# Fitting a nanobody to the helices of a phage tail protein

A helical surface that mixes hydrocarbon with charge poses a chemical problem. Its nonpolar side chains gain from being covered, but its charged groups pay for losing water unless a polar partner takes the water's place. The site on this phage tail protein is such a surface, with leucines and an isoleucine lying among acidic side chains and a lysine.

Target: MSWTQDDVKRLKVAIASGQLSVRHGDRQVTYQSVEAMLTALDRMESELAAAAPARKPATRRYRFTTLRGF

Starting nanobody (VHH): EVQLQASGGGLVQAGGSLRLSCAASRSISSIRSNGWYRQAPGKQRELVASIGRGGSTVYPDSVKGRFAISRDNAENTVYLQMNSLKPEDTAVYYCNTIDLSGESFWGQGTQVTVSS

Here is the predicted structure of the unmutated complex.
Amino acid sequence: MSWTQDDVKRLKVAIASGQLSVRHGDRQVTYQSVEAMLTALDRMESELAAAAPARKPATRRYRFTTLRGF
Amino acid sequence: EVQLQASGGGLVQAGGSLRLSCAASRSISSIRSNGWYRQAPGKQRELVASIGRGGSTVYPDSVKGRFAISRDNAENTVYLQMNSLKPEDTAVYYCNTIDLSGESFWGQGTQVTVSS
């Protein structure tokens, strides 16, 4: 699962406004409590921190496009 | 088991400031967040500040810009600085820790009373 900084911002806004429902991408997520939202926030922030600047290079597969297909 | 002790409450005039402290009985090295909550008579308990493992903070709009949470890891203490206090801030204030398993631990509360 890939979280973005926008997901973190939306979760923080919902916590600040007392809302238990947050839109993440094309999903609507409803949390059981503020504590559950804080747990989710910790997970998102931890995943984003782990994905920051020490990224491994992606493994590339080259596909040769046909002369007509690009 | 973690024991939390909140202190620093009292009676203060509107516009005044208080600083609350929450001391943990032992090092909390495996936490997700620390938080402050409040509950006024007849109302549900509500979050007033949280601080995450990396220092990220969240405040409800009702206190944003007036309250500030901070943490001193060397002292195992979490603070809540409360400025520009209003009568509607009158409540019992509780500190809380959410551990890595997601379990919540609560301290005894401290009364804050803001007179007009």
């Amino acid at each position: 699962m890939s979280w973005t900084q926008d997901d973190v911002k939306r979760l923080k806004v919902a916590i600040a406004s007392g809302q238990l429902s947050v839109r993440h991408g094309d999903r609507q997520v409803t949390y059981q409590s503020v504590e559950a939202m804080l747990t989710a926030l910790d997970r998102m922030e931890s995943e984003l921190a782990a994905a920051a600047p020490a990224r491994k290079p992606a493994t590339r597969r080259y596909r040769f496009t046909t002369l007509r297909g690009f | 088991e973690v024991q939390l002790q909140a202190s620093g409450g009292g009676l203060v005039q509107a516009g005044g400031s208080l600083r609350l402290s929450c001391a943990a009985s032992r090092s909390i090295s495996s936490i997700r967040s620390n938080g402050w909550y409040r509950q006024a008579p007849g109302k549900q308990r509500e979050l007033v500040a949280s601080i995450g493992r990396g220092g990220s903070t969240v405040y409800p709009d009702s206190v944003k810009g007036r309250f500030a949470i901070s943490r001193d890891n060397a002292e195992n203490t979490v603070y809540l600085q409360m400025n520009s206090l209003k009568p509607e801030d009158t409540a019992v204030y509780y500190c809380n820790t959410i551990d890595l398993s997601g379990e919540s631990f609560w301290g005894q509360g401290t009364q804050v009373t803001v007179s007009s």

All structures and binding outcomes here come from prediction, not measurement. Numbering runs sequentially along each chain rather than following an antibody scheme. Each design adds mutations to the incumbent, the best binder so far, and is compared with it.

## R32K and V58I

Our model estimates that R32K with V58I boosts binding. In CDR1, K32 still lies against target T39 and D42, giving up arginine's salt bridge to D42 but also its like-charge approach to target R43. In CDR2, the extra carbon of I58 extends contact from target K12 and I15 to A16. Elsewhere, binder W106 meets target E35, while hydrogen bonds to target E45 and the A16 backbone lapse. Either mutation could account for the gain, and both carry forward.

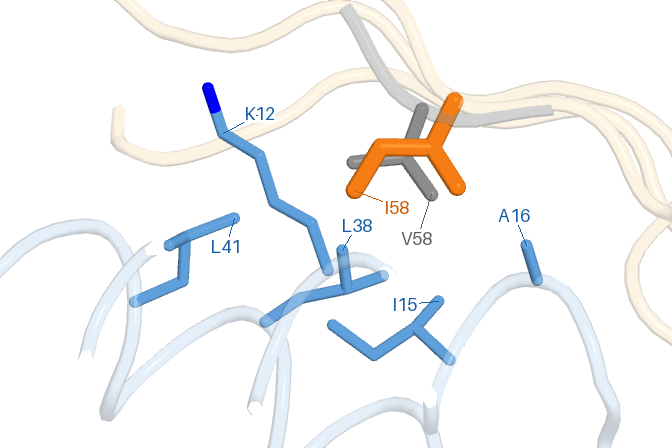
V58I near target K12, I15 and A16, with the old side chain gray, the new one orange and target residues blue. Throughout, dashed lines are the polar contacts of just the one model drawn; a bond that most other predictions lack is treated as absent in the text.

## S50Y and I58L

Carrying S50Y and I58L, the binder is probably much weaker than the incumbent. Y50, in CDR2, meets target L38 as serine did, but L58 misses target A16. Despite some new contacts, binder S56 loses its hydrogen bond to target K12, and I98 leaves target E35 and L38. The bulky ring or the shifted branch may disturb the fit.

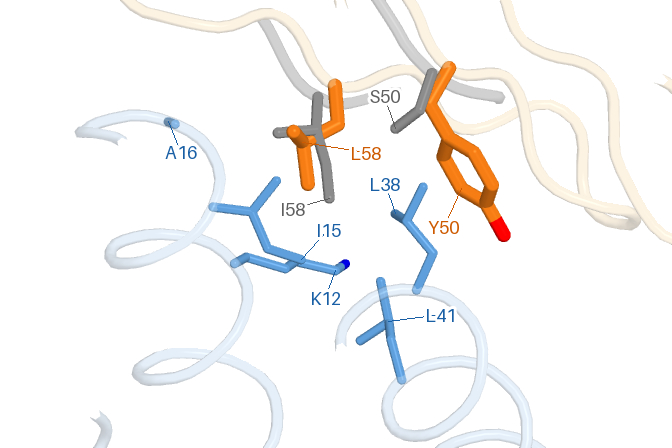
S50Y and I58L beside target K12, I15, A16 and L38.

## K32Y and Y59L

K32Y with Y59L is predicted to weaken affinity sharply, and no reliable complex emerges. Tyrosine removes the positive charge that lay beside target D42, a plausible cost. Binder Y59, in CDR2, only grazed target A16, though it could matter to the nanobody's own structure.

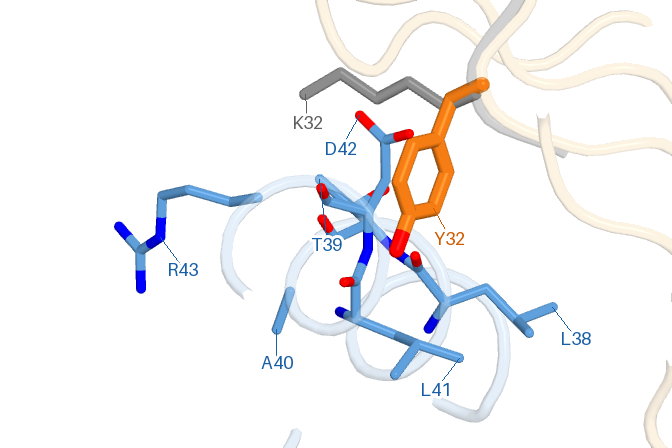
K32Y laid onto the earlier pose, near target T39, D42 and R43.

## S50M and R53N

Our model estimates that S50M with R53N greatly diminishes binding, and it cannot place the nanobody with confidence. Methionine lengthens the side chain facing target L38. Asparagine, short and neutral, cannot reproduce the salt bridge from CDR2 residue R53 to target D42.

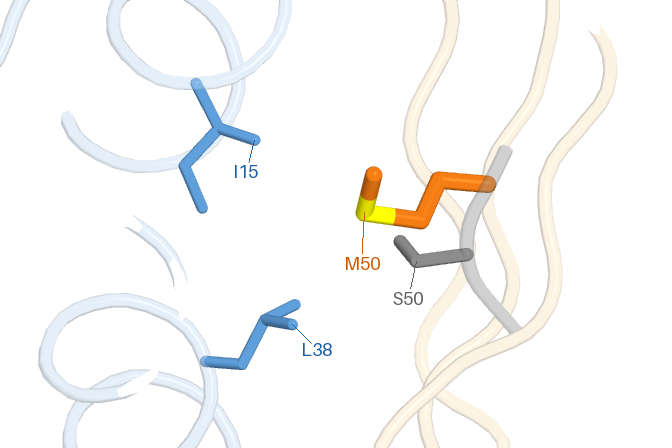
S50M with target I15 and L38.

## S56T and I58T

With S56T and I58T, the binder is probably far weaker, and its position becomes uncertain. Threonine keeps the hydroxyl that S56, in CDR2, offered target K12, but adds a methyl group. At binder position 58 it brings a polar group to the largely nonpolar patch around target I15 and A16. Either could be costly.

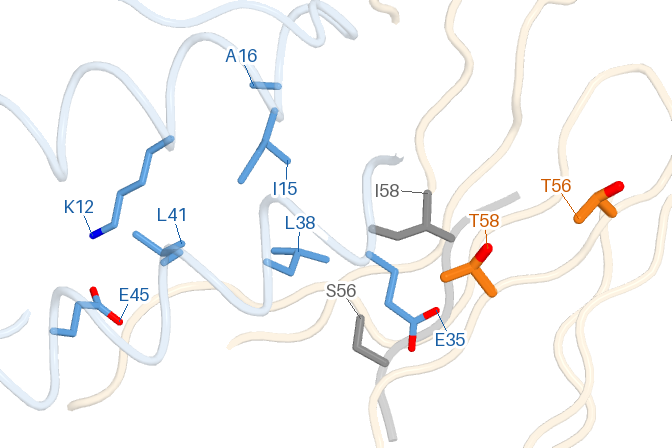
S56T and I58T near target K12, I15, A16 and E45.

## R53G and S56R

For R53G with S56R, expected affinity drops steeply and no dependable binding mode remains. Glycine removes the side chain that paired with target D42. The new arginine does not make up for it, perhaps because it puts a positive charge where serine hydrogen-bonded to the positive target K12.

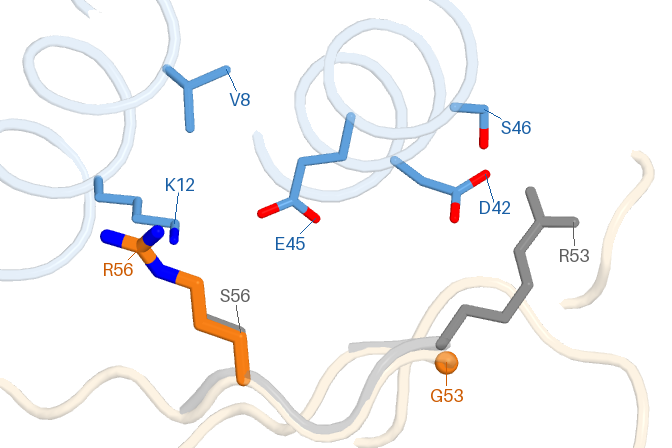
R53G and S56R laid onto the earlier pose, near target K12, D42 and E45.

## S33N and R53A

Our model estimates that S33N with R53A diminishes binding. In CDR1, N33 settles against target L38, which serine only brushed. A53, however, hardly reaches target D42, and the salt bridge is gone. Because the complex still forms in the model, that bridge looks helpful rather than indispensable.

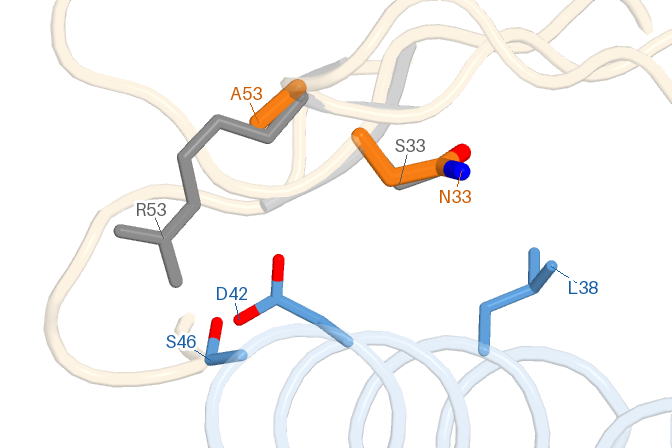
S33N and R53A beside target L38, D42 and S46.

## R53Q and S56P

Carrying R53Q and S56P, the binder is probably much weaker, with no convincing placement. Glutamine can hydrogen-bond but has no charge to offer target D42. Proline removes the hydroxyl that met target K12 and constrains the CDR2 backbone.

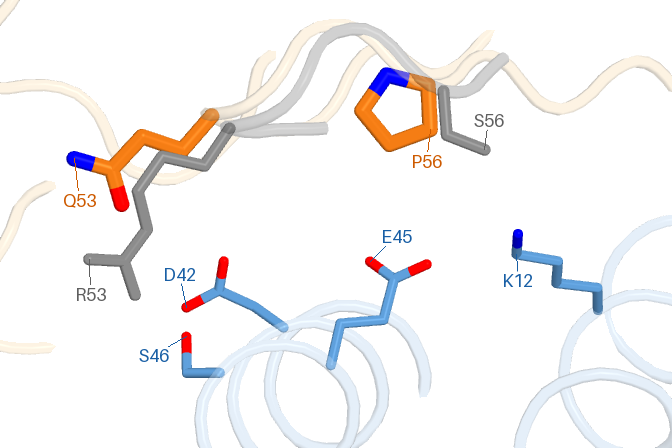
R53Q and S56P near target K12, D42, E45 and S46.

## S50M and R53Q

S50M with R53Q is predicted to weaken affinity severely, again leaving the complex unresolved. Methionine returns opposite target L38, and a neutral amide replaces the charge facing target D42. Glutamine is longer than asparagine, but that reach brings no rescue. Neither mutation appears alone, so their costs cannot be separated.

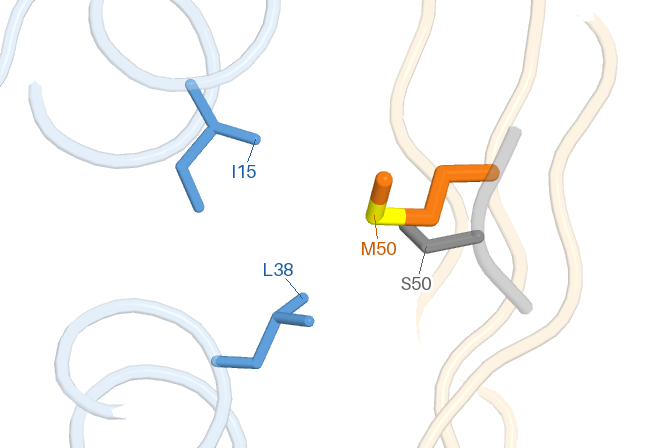
S50M shown against target I15 and L38.

## I98T and S104T

Our model estimates that I98T with S104T, both in CDR3, cuts binding heavily, and it finds no trustworthy arrangement. I98 rested against target E35 and L38, whereas S104 only skimmed E35. Threonine keeps isoleucine's branching but is smaller and polar, so lost nonpolar contact is a likely explanation.

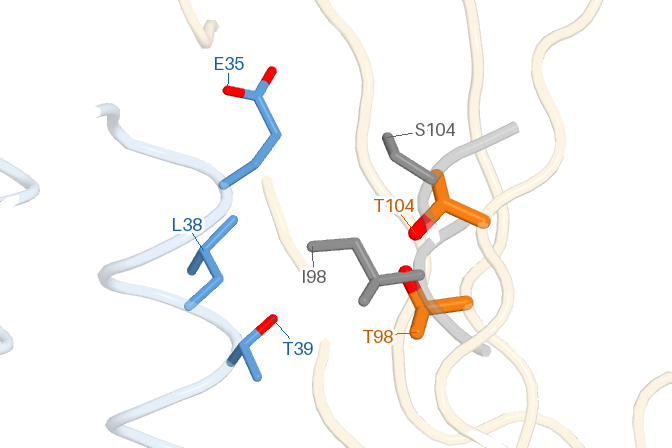
I98T and S104T near target E35, L38 and T39.

## I58V and Y59Q

With I58V and Y59Q, the binder is probably far weaker than the incumbent. The nanobody shifts, and V58 retains target K12 and I15 but loses A16. Q59 stays as marginal to the interface as tyrosine, and binder S56 regains its hydrogen bond to target E45. The result fits a preference for isoleucine at 58, though Y59Q may contribute.

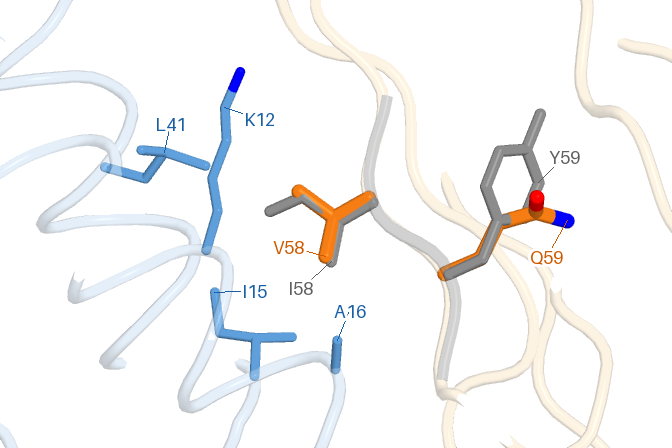
I58V and Y59Q near target K12, I15 and A16, with the old binder laid onto the new pose.

## S50I and G52M

S50I with G52M is predicted to improve affinity. I50 offers target L38 hydrocarbon in place of a hydroxyl. Glycine at CDR2 position 52 made no steady contact, whereas methionine stretches across target L38, L41, D42 and E45. Its flexible, uncharged chain plausibly fills unused space.

Binder S56 hydrogen-bonds to target E45, framework L47 moves from target V34 to I15, and W106 leaves target E35. Both mutations join the incumbent, their separate contributions unknown.

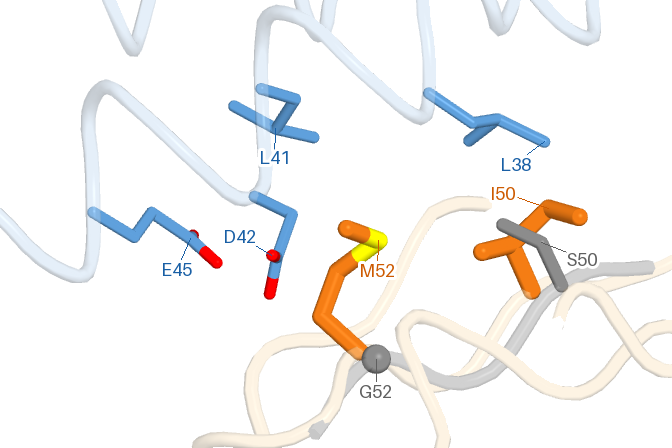
S50I and G52M with target L38, L41, D42 and E45.

## K32R and M52I

Our model estimates that K32R with M52I diminishes binding substantially. R32 adds a hydrogen bond to target T39 and keeps the salt bridge to D42 that K32 forms in this incumbent, though it nestles less closely against D42. I52 covers target L38 and L41 but falls short of D42 and E45, suggesting that methionine's reach matters.

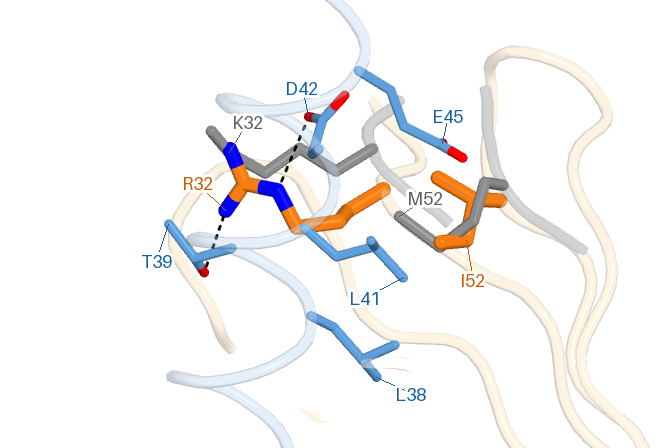
K32R and M52I near target L38, T39, L41, D42 and E45.

## S56L and T57I

Carrying S56L and T57I, the binder is probably much weaker, and the model settles on no clear complex. Leucine cannot make serine's hydrogen bond to target E45, while neighboring binder T57 had only glancing contact with target K12. Extra hydrocarbon may suit this charged edge poorly.

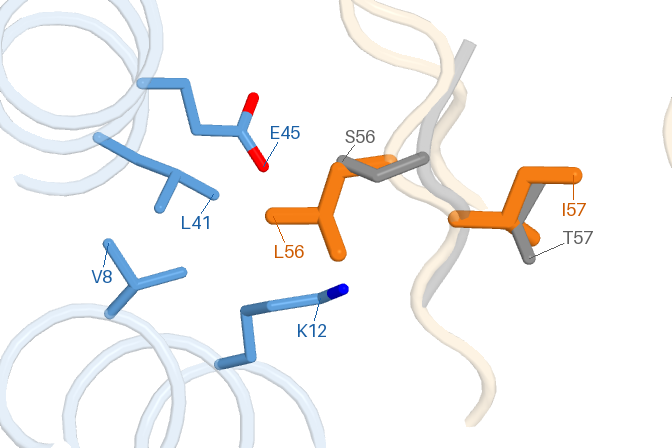
S56L and T57I laid onto the earlier pose, near target K12 and E45.

## M52R and T57E

For M52R with T57E, predicted affinity falls a long way. R52 keeps contact with target L38 and L41 and forms salt bridges to D42 and E45, but approaches the like-charged K12. E57 finds no steady partner.

Binder S104 gains a hydrogen bond to target E35, yet R53 loses its links to target D42 and S46, and S56 loses E45. The new salt bridges seem to displace existing interactions rather than add to them.

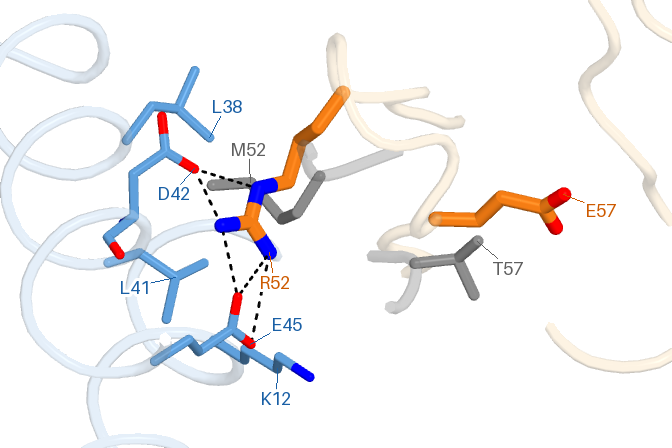
M52R and T57E near target K12, L38, L41, D42 and E45.

## S33L and S56T

Our model estimates that S33L with S56T greatly reduces binding, and the docking becomes unreliable. Leucine adds bulk where serine just brushed target L38. Threonine keeps the hydroxyl that bonded to target E45, so its added methyl may crowd the site. Every replacement of S56 so far accompanies a lost pose, though always with a second mutation.

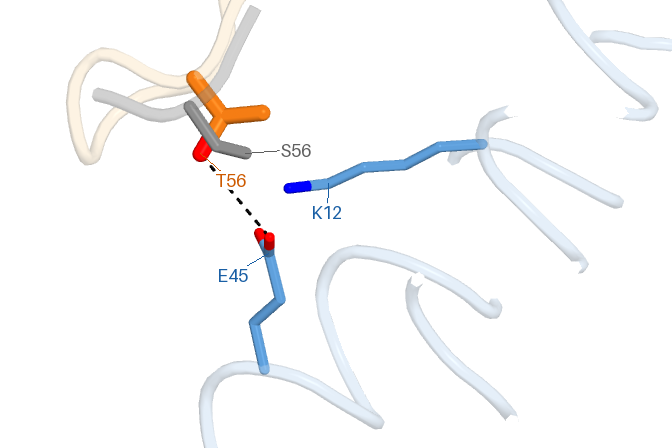
S56T beside target K12 and E45.

## G54L and L100G

With G54L and L100G, the binder is probably stronger than the incumbent. In CDR2, L54 makes a contact that glycine lacked, lying against target E45, whose side chain has hydrocarbon as well as charge. CDR3 position 100 has no steady target contact before or after. The contacts point to L54, but an indirect effect of G100 remains possible. Both carry forward.

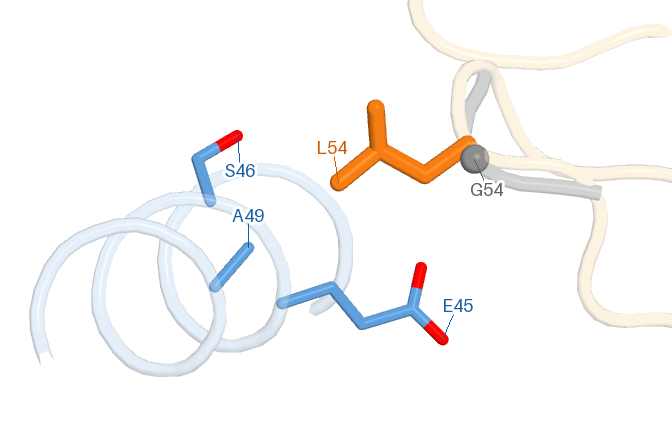
G54L near target E45, S46 and A49.

## I50L and L54A

I50L with L54A is predicted to weaken affinity markedly. L50 still meets target L38, with a differently placed branch, while A54 scarcely reaches target E45. Binder R53 also loses its hydrogen bond to target S46. This supports a role for leucine at 54, although shape at 50 could matter too.

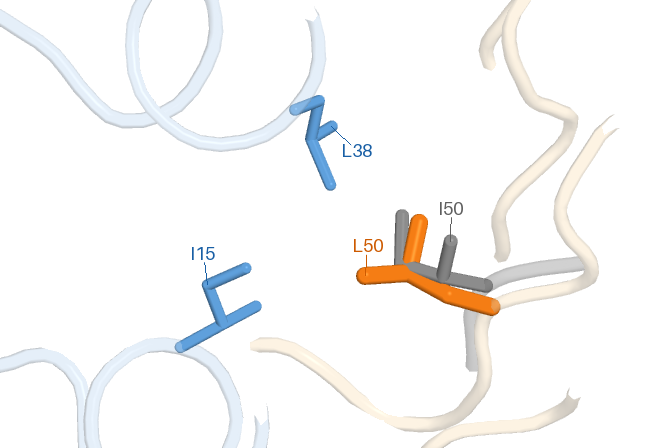
I50L with target I15 and L38.

## I28T and G102S

Our model estimates that I28T with G102S leaves binding about the same. CDR1 position 28 has no steady target contact either way, and S102, in CDR3, only grazes target T39. Binder K32 loses its salt bridge to target D42 with little apparent cost. The incumbent stays.

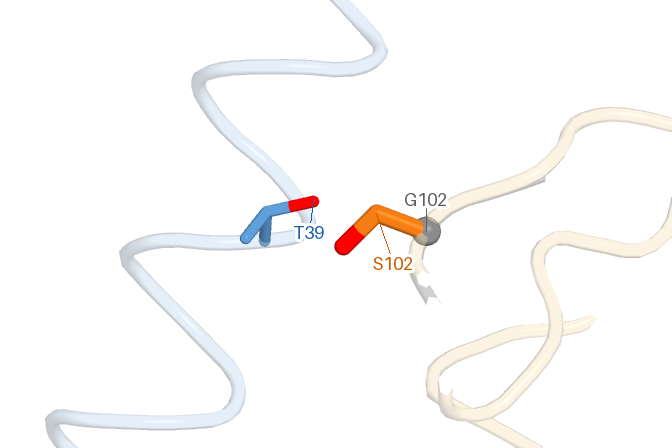
G102S beside target T39.

## What this target wants from a binder

The best design carries R32K, S50I, G52M, G54L, V58I and L100G. It has a confidently modelled interface and is predicted to bind far better than the starting nanobody.

Final sequence: EVQLQASGGGLVQAGGSLRLSCAASRSISSIKSNGWYRQAPGKQRELVAIIMRLGSTIYPDSVKGRFAISRDNAENTVYLQMNSLKPEDTAVYYCNTIDGSGESFWGQGTQVTVSS

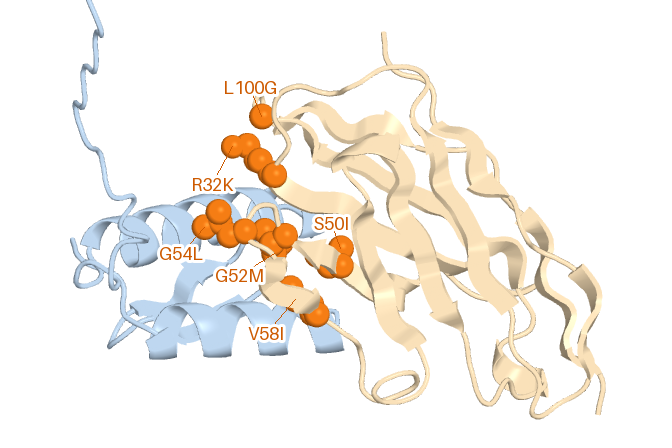
The final complex, with the target pale blue, the binder pale orange and side chains that differ from the start as orange spheres.

The predictions favor an interface carried mainly by CDR2 and built from well-fitted nonpolar side chains. Isoleucines at binder positions 50 and 98 cover target L38, and another at 58 spans target K12, I15 and A16, with framework L47 also meeting I15. Position 52 favors a long, uncharged methionine reaching from target L38 and L41 to D42 and E45, and position 54 a leucine against E45.

Around these, the predictions favor particular polar partners: lysine at 32 beside target T39 and D42, arginine at 53 for target D42 and S46, and a small serine at 56 for target K12 and E45.

They argue against removing the charge at 53, enlarging 56, putting charge at 52 or making 58 or 98 polar. Nonpolar side chains do not look interchangeable either, since designs with leucine at 50 or 58, methionine at 50 or isoleucine at 52 all fare worse. Because the mutations come in pairs, each of these preferences is an inference rather than an isolated effect.